How does an antibody grip a surface that is both greasy and acidic? Our site, on a DUF302 domain-containing protein from Caldilineaceae, is mostly beta strands, where methionine and aromatic side chains lie among aspartates and glutamates. A binder has to cover the former without leaving the latter short of water or polar partners.

Here is the target: MDVASFIEETLLGLAGIPQIVDSMVNVEGPVADGFGFVDDALYLRFYFNERTGTTAFALIQSDERVWGIDCDNRRGWHLHPVDAAQRHEPSDPKTIGEIMGLIAAALEAIVSSAS

And here is our starting antibody Fv: VH: EVQLVQSGAEVKKPGASVKVSCKASGYTFTINNIYWVRQAPGQGLEWIGEIIIEFDVTNFNEKFKSRATLTVDTSTSTAYLELSSLRSEDTAVYYCARLLPRQYWGQGTLVTVSS VL: DIQMTQSPSSLSASVGDRVTITCKASQNIYIALAWFQQKPGKAPKGLIYSASKLLSGVPSRFSGSGSGTDFTLTISSLQPEDFATYYCQQLFNNPFTFGQGTKVEIK

Modelled complex:
Amino acid sequence: MDVASFIEETLLGLAGIPQIVDSMVNVEGPVADGFGFVDDALYLRFYFNERTGTTAFALIQSDERVWGIDCDNRRGWHLHPVDAAQRHEPSDPKTIGEIMGLIAAALEAIVSSAS
Amino acid sequence: EVQLVQSGAEVKKPGASVKVSCKASGYTFTINNIYWVRQAPGQGLEWIGEIIIEFDVTNFNEKFKSRATLTVDTSTSTAYLELSSLRSEDTAVYYCARLLPRQYWGQGTLVTVSS
Amino acid sequence: DIQMTQSPSSLSASVGDRVTITCKASQNIYIALAWFQQKPGKAPKGLIYSASKLLSGVPSRFSGSGSGTDFTLTISSLQPEDFATYYCQQLFNNPFTFGQGTKVEIK
């Protein structure tokens, strides 16, 4: 997967998540680094490096990570669950479509517990 | 509250090195980038580089690439800029910042390079 | 490198005036533009991110607009504490370049 495909699939997936109302993408050679905004305090950060395959998605609430899923050469795929975002749980490889489903589920959990 | 607290002013001779620290608090240190900029007396701002802490990736303005080193200590949530082979034109206030998606700035560190 | 050109380089204004500062990028940066304020001897202070979104605690008299290459910072009714230098910065591509600054002075 290259940077252009990553961006296209990610932005399409984010458009399908109703809590995400805006996005921002920074592209630098082999790297995509971007954001999907829910509100002033809650946003998604995403990162992809096509040279290394490093892939990360994190939900940030009030400047703290509250959920994440990522893959790098040292750790493989792993999850930071909503109730224990400090924890690294091993995970199977995920497609961007599957990750979008996980993001939507995490956002429902976070928004429901905040209400 | 997000805070970036920098080390104190430095006076150096030409040819020396300086290492400026930036201690972060109030957010998950490893998932945001730290940016470094400088401002010469009476001048505008100049971007030096960034460190993508989660993935141990540095990106430099080509002007500084041969003389600058960006590192972190995740156990103390502290970022470092080291600049070697100092010249008189390196006299500036050096800032660390978290720029994306929101800006937070350190207080600045004056580095004076004089004979 | 993406060049950022601010206009004007300086201006004089009175308390209560509407002030408009522009920033032009040499290429499309979408909405990846931030504005900040700096007073002499002080660290910069963030005002706006993503071209138009106010940082928490920034007065509503500040607003940002634009996308692509042309961006504007507006102060709807200038206050005494707003006399400062204002910078734009593009955050789209390395190196993350700054405008040259706009100094807002008391008339």

All structures and binding effects here are model predictions, and experiments might show otherwise. Binder residues carry the label VH or VL, unlabelled residues belong to the target, and numbering is sequential along each chain. We compare each mutant with the working design, the best so far.

## VH R98V/L100E

We begin in CDR-H3, where VH R98 forms a salt bridge with D63 and a hydrogen bond with Y43, while VH L100 rests against M24 and F35. The VH R98V/L100E mutant is one to drop, with far worse predicted binding. No reliable complex emerges. Removing a charge partner and putting a carboxylate on a hydrophobic patch could each be costly.

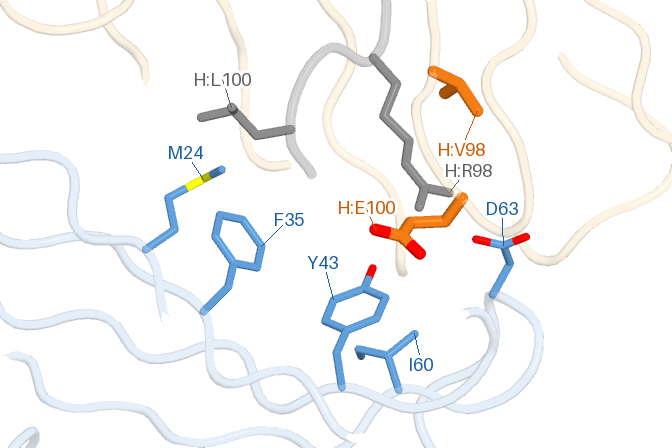
VH R98V/L100E is overlaid on the earlier pose near M24, F35, Y43 and D63, with old side chains gray, new ones orange and target residues blue. Each close-up shows one of several predicted models, with close polar atoms joined by dashes; the description keeps to bonds found in a majority of the models.

## VH F55Y

In CDR-H2, VH F55 touches Y47, T54 and A56, and VH F55Y adds a hydroxyl. Against the working design, the prediction comes back better, so we keep it. The tyrosine holds Y47 and T54 but leaves A56, while VL gains packing against M24 and F37. A more polar ring may suit this spot, though no new hydrogen bond explains the gain.

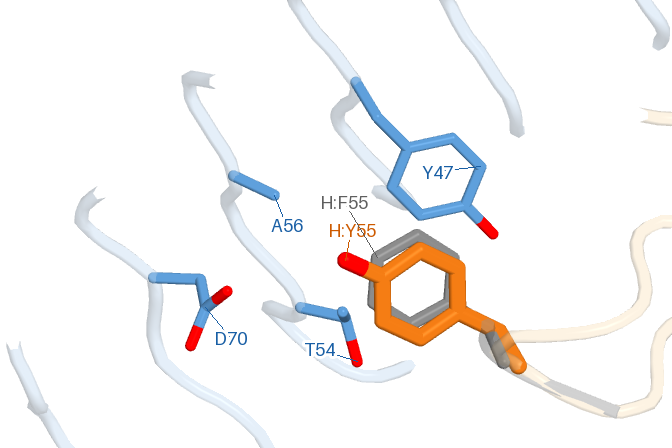
VH F55Y is shown with Y47, T54 and A56.

## VH Y27N and VL L91I

VH Y27, in CDR-H1, leans on D63, and the backbone of VL L91, in CDR-L3, hydrogen-bonds to N26. Versus the working design, VH Y27N with VL L91I is predicted to bind far worse, and we discard it. Its placement is uncertain; perhaps the branched isoleucine distorts its loop, or asparagine replaces the ring poorly.

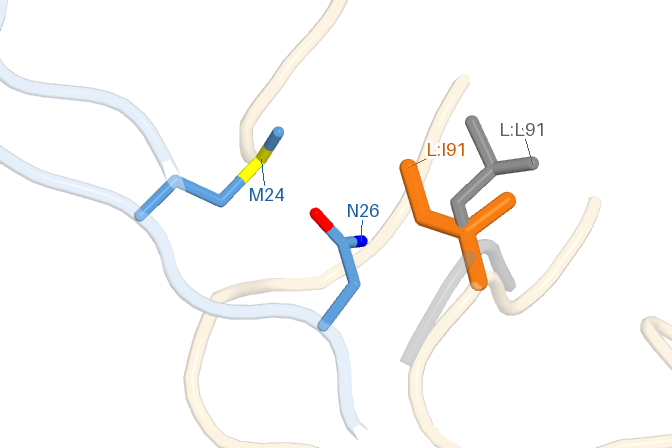
VL L91I is overlaid on the earlier pose beside M24 and N26.

## VL I31N/N94F

VL I31, in CDR-L1, contacts M24, while VL N94, in CDR-L3, only grazes V27. With VL I31N/N94F, predicted affinity climbs, and both mutations stay. The new asparagine hydrogen-bonds to D22, and the phenylalanine lies against E28. An amide is a natural partner for a carboxylate, but either mutation could be responsible, and VH contacts shift too.

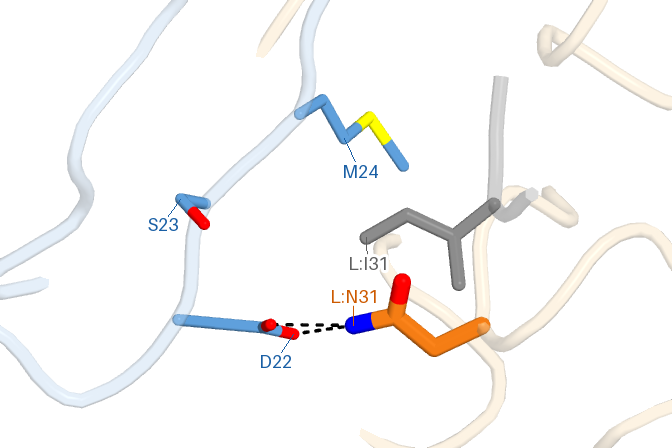
VL I31N appears with D22, S23 and M24.

## VH N33E/P101N

VH N33, in CDR-H1, hydrogen-bonds to both D33 and R45. VH P101, in CDR-H3, sits against F37, D40 and Y43. The VH N33E/P101N mutant is rejected, as its modelled binding is far worse. We have no trustworthy structure, but glutamate plausibly repels D33, and losing proline may loosen the loop.

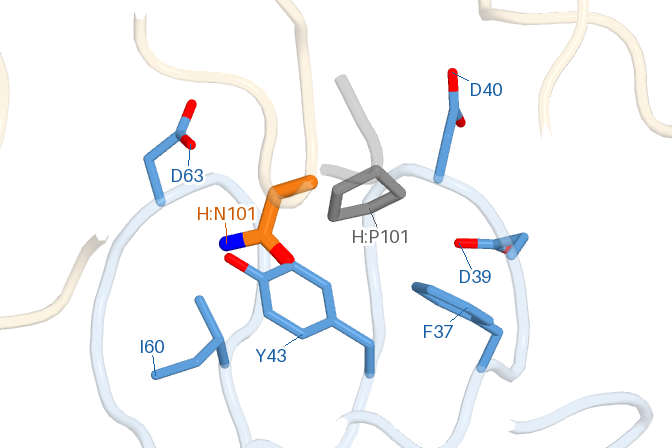
VH P101N is overlaid on the earlier pose near F37, D40 and Y43.

## VH Y27T and VL S50F

Now we pair VH Y27T, at the ring touching D63, with VL S50F, at a CDR-L2 serine that skims D22, M24 and F37. The computed comparison reads about equal, so the working design stands. Threonine still touches D63 and hydrogen-bonds to its backbone, and phenylalanine covers D22, S23, M24 and F37. Losses elsewhere, including VL Y49 against F37, may offset these gains.

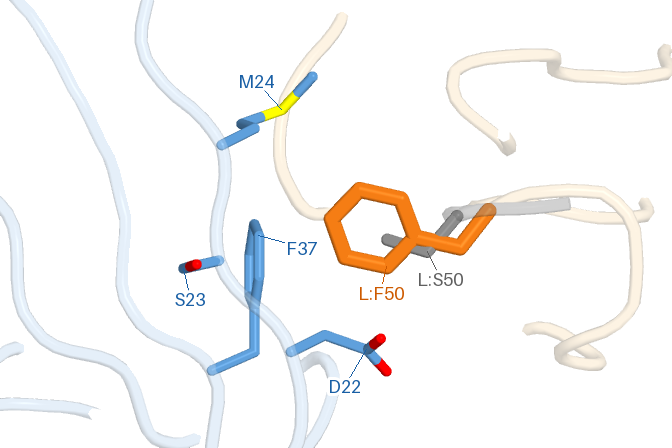
VL S50F is shown with D22, S23, M24 and F37.

## VH D56G/L99N

Neither VH D56, in CDR-H2, nor VH L99, in CDR-H3, touches the target consistently. Compared with the working design, VH D56G/L99N is predicted to bind better, and we adopt it. Glycine makes no lasting contact and asparagine merely brushes F35, so contacts don't explain this. Shedding a negative charge near an acidic target is one possibility.

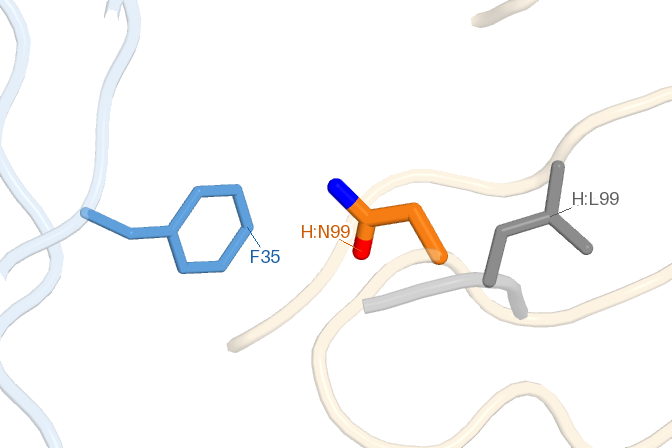
VH L99N appears beside F35.

## VL A32I

VL A32I enlarges a CDR-L1 alanine that just reaches M24. With this mutation, predicted affinity is essentially preserved, and we stay with alanine. Isoleucine does settle against M24, but extra packing here apparently buys little.

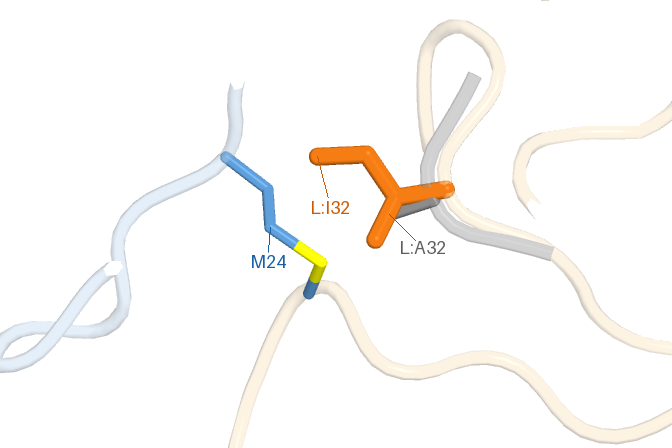
VL A32I is shown beside M24.

## VH L100F and VL F96H

VH L100 lies on M24 and F35, and VL F96, in CDR-L3, lies on N26. The mutant combining VH L100F and VL F96H is set aside, with worse predicted binding. Histidine hydrogen-bonds to N26, while the new phenylalanine contacts F37 instead of the leucine's partners. The lost packing at either position may outweigh that bond.

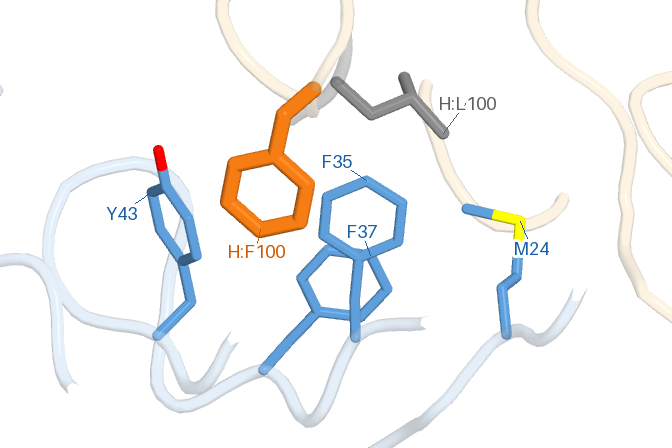
VH L100F appears among M24, F35, F37 and Y43.

## VL S56R/F96Y

VL S56, in CDR-L2, hydrogen-bonds to D40 through both backbone and side chain, and VL F96 touches N26. Set VL S56R/F96Y against the working design, and the prediction is worse, so neither stays. Tyrosine keeps the N26 packing and adds a hydrogen bond, but arginine retains only the backbone bond and forms no salt bridge. Serine's fit may matter more than an opposite charge, though tyrosine could share the blame.

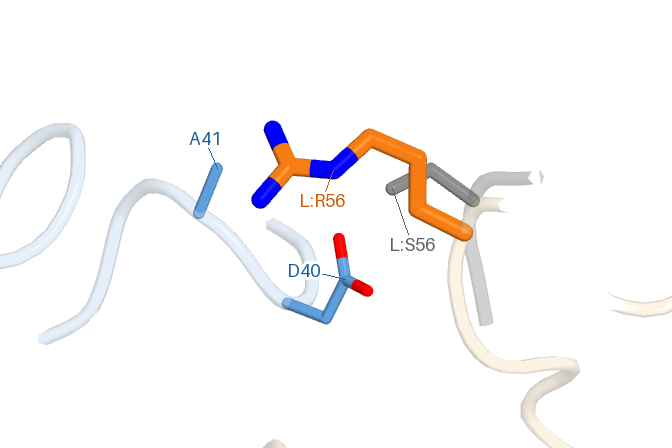
VL S56R is shown with D40 and A41.

## VL K53R/F92N/F96W

VL K53, in CDR-L2, rests on D22. In CDR-L3, VL F92 hydrogen-bonds to N26 through its backbone, and VL F96 presses against the same residue. Versus the working design, VL K53R/F92N/F96W is expected to bind better, and all three go forward. Arginine forms a salt bridge with D22, touches V21 and hydrogen-bonds to its backbone. Both N26 contacts persist, and CDR-H3 gains packing on F35 and F37. Arginine's reach is an attractive explanation, but we can't separate the three.

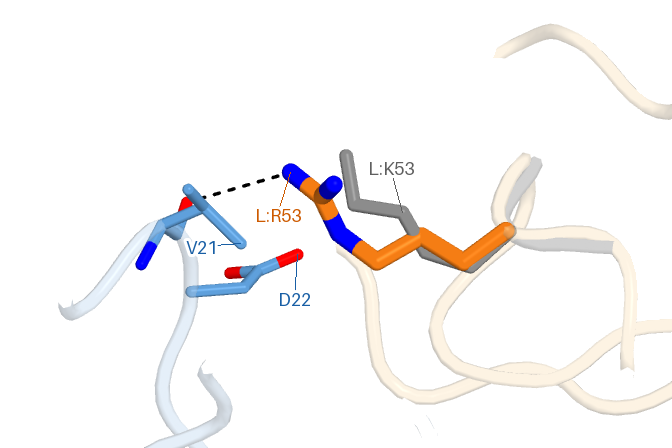
VL K53R appears with V21 and D22.

## VH N33D/Y55F and VL N31I

VH N33 links D33 and R45, VH Y55 contacts Y47 and T54, and VL N31 hydrogen-bonds to D22. Where we make VH N33D/Y55F and VL N31I, modelled affinity slips, so we keep none. Aspartate gains a salt bridge with R45 but sits close to the negative D33. Phenylalanine regains A56, and isoleucine touches D22 without the hydrogen bond. Repulsion may contribute, as may undoing the earlier mutations.

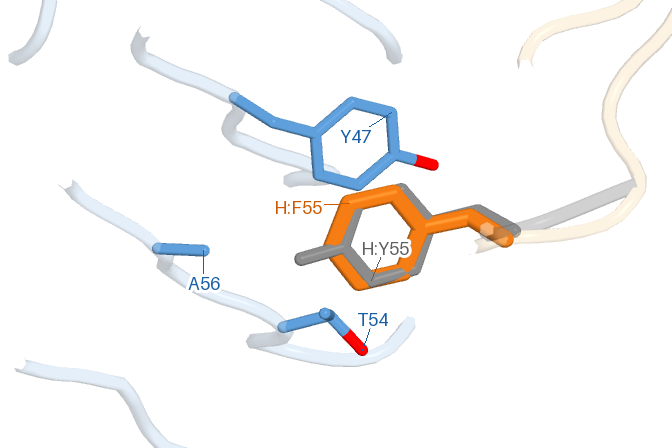
VH Y55F is shown with Y47, T54 and A56.

## VH N33Q and VL Y49R

VH N33Q lengthens the amide serving D33 and R45. VL Y49R replaces a framework tyrosine that covers F37 and D40 and hydrogen-bonds to the D40 backbone. This mutant is dropped, since it is predicted to bind far worse. With no dependable pose, we can only suspect that glutamine overshoots or that F37 misses its aromatic neighbour.

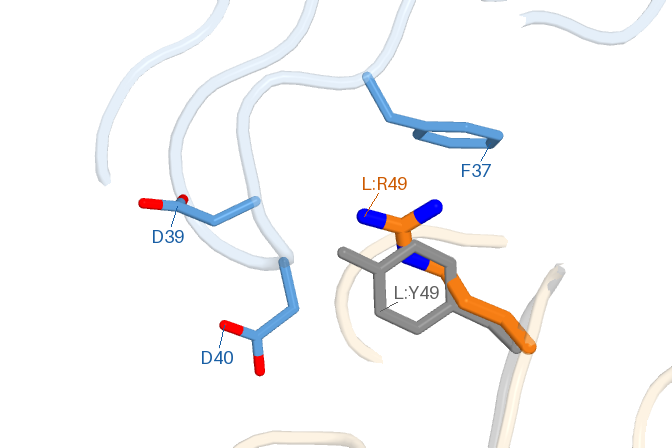
VL Y49R is overlaid on the earlier pose near F37, D39 and D40.

## VH I31D

VH I31, in CDR-H1, nestles against I60 and D63. For VH I31D against the working design, the computed verdict is far worse, and isoleucine stays. Aspartate finds backbone-mediated hydrogen bonds with R45 and R65, but the original packing disappears, along with some CDR-H3 contact with F35 and F37. Trading a hydrophobic group for a negative charge near D63 is the likely cost.

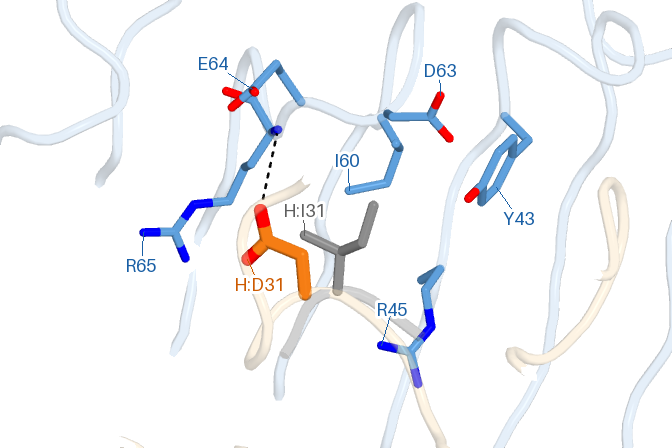
VH I31D appears with R45, I60, D63 and R65.

## VH Y55L and VL F94Q

VH Y55 meets Y47 and T54, while VL F94 now spans N26 and E28. Relative to the working design, VH Y55L with VL F94Q is predicted to bind worse, so both rings remain. Leucine keeps the same partners, but glutamine touches only E28, and some packing on M24 and F37 is lost elsewhere. Broad rings may simply cover these strands better.

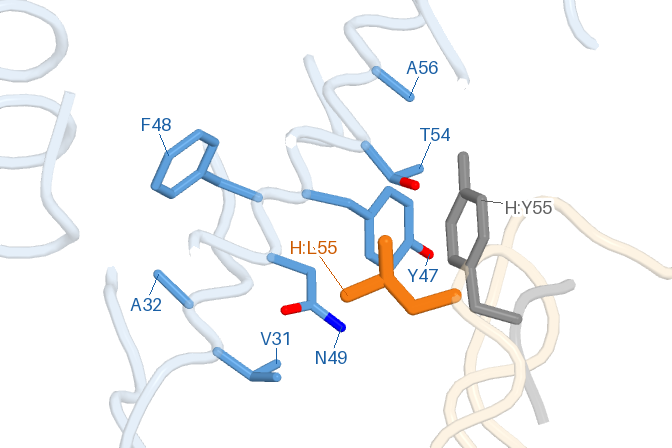
VH Y55L is shown with Y47, T54 and A56.

## What this target asks for

The best design carries VH F55Y/D56G/L99N and VL I31N/K53R/F92N/N94F/F96W. It is predicted to bind far better than the start, with a confidently modelled interface.

Here is its sequence: VH: EVQLVQSGAEVKKPGASVKVSCKASGYTFTINNIYWVRQAPGQGLEWIGEIIIEYGVTNFNEKFKSRATLTVDTSTSTAYLELSSLRSEDTAVYYCARNLPRQYWGQGTLVTVSS VL: DIQMTQSPSSLSASVGDRVTITCKASQNIYNALAWFQQKPGKAPKGLIYSASRLLSGVPSRFSGSGSGTDFTLTISSLQPEDFATYYCQQLNNFPWTFGQGTKVEIK

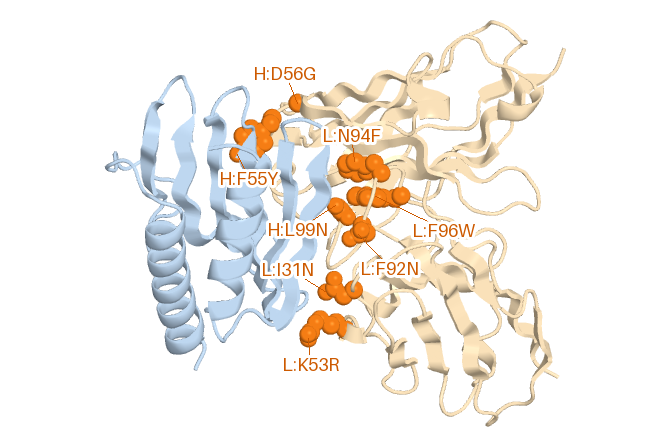
The whole final complex shows the target in pale blue and the binder in pale orange, with side chains that differ from the start as orange spheres.

The predictions favor hydrophobic packing from VH L100 and VH P101 across M24, F35, F37 and Y43, and from VH I31 against I60. Around these they favor aromatic side chains: VH Y55 on Y47 and T54, VL Y49 on F37, and VL F94 and VL W96 by N26.

For the acidic residues, they favor well-placed hydrogen-bond donors and positive charges: VH N33 between D33 and R45, VH R98 at D63, VH R102 and VL S56 at D40, and VL N31 and VL R53 at D22. The clearest single-mutation evidence supports VH I31 and VH Y55; most other preferences rest on combined mutations or modelled contacts.

The predictions argue against new acidic side chains at VH positions 31, 33 and 100, and against trading established packing for an extra hydrogen bond. Added bulk near M24 offers little. What they favor is keeping the hydrophobic patch covered while giving the surrounding carboxylates partners of suitable length.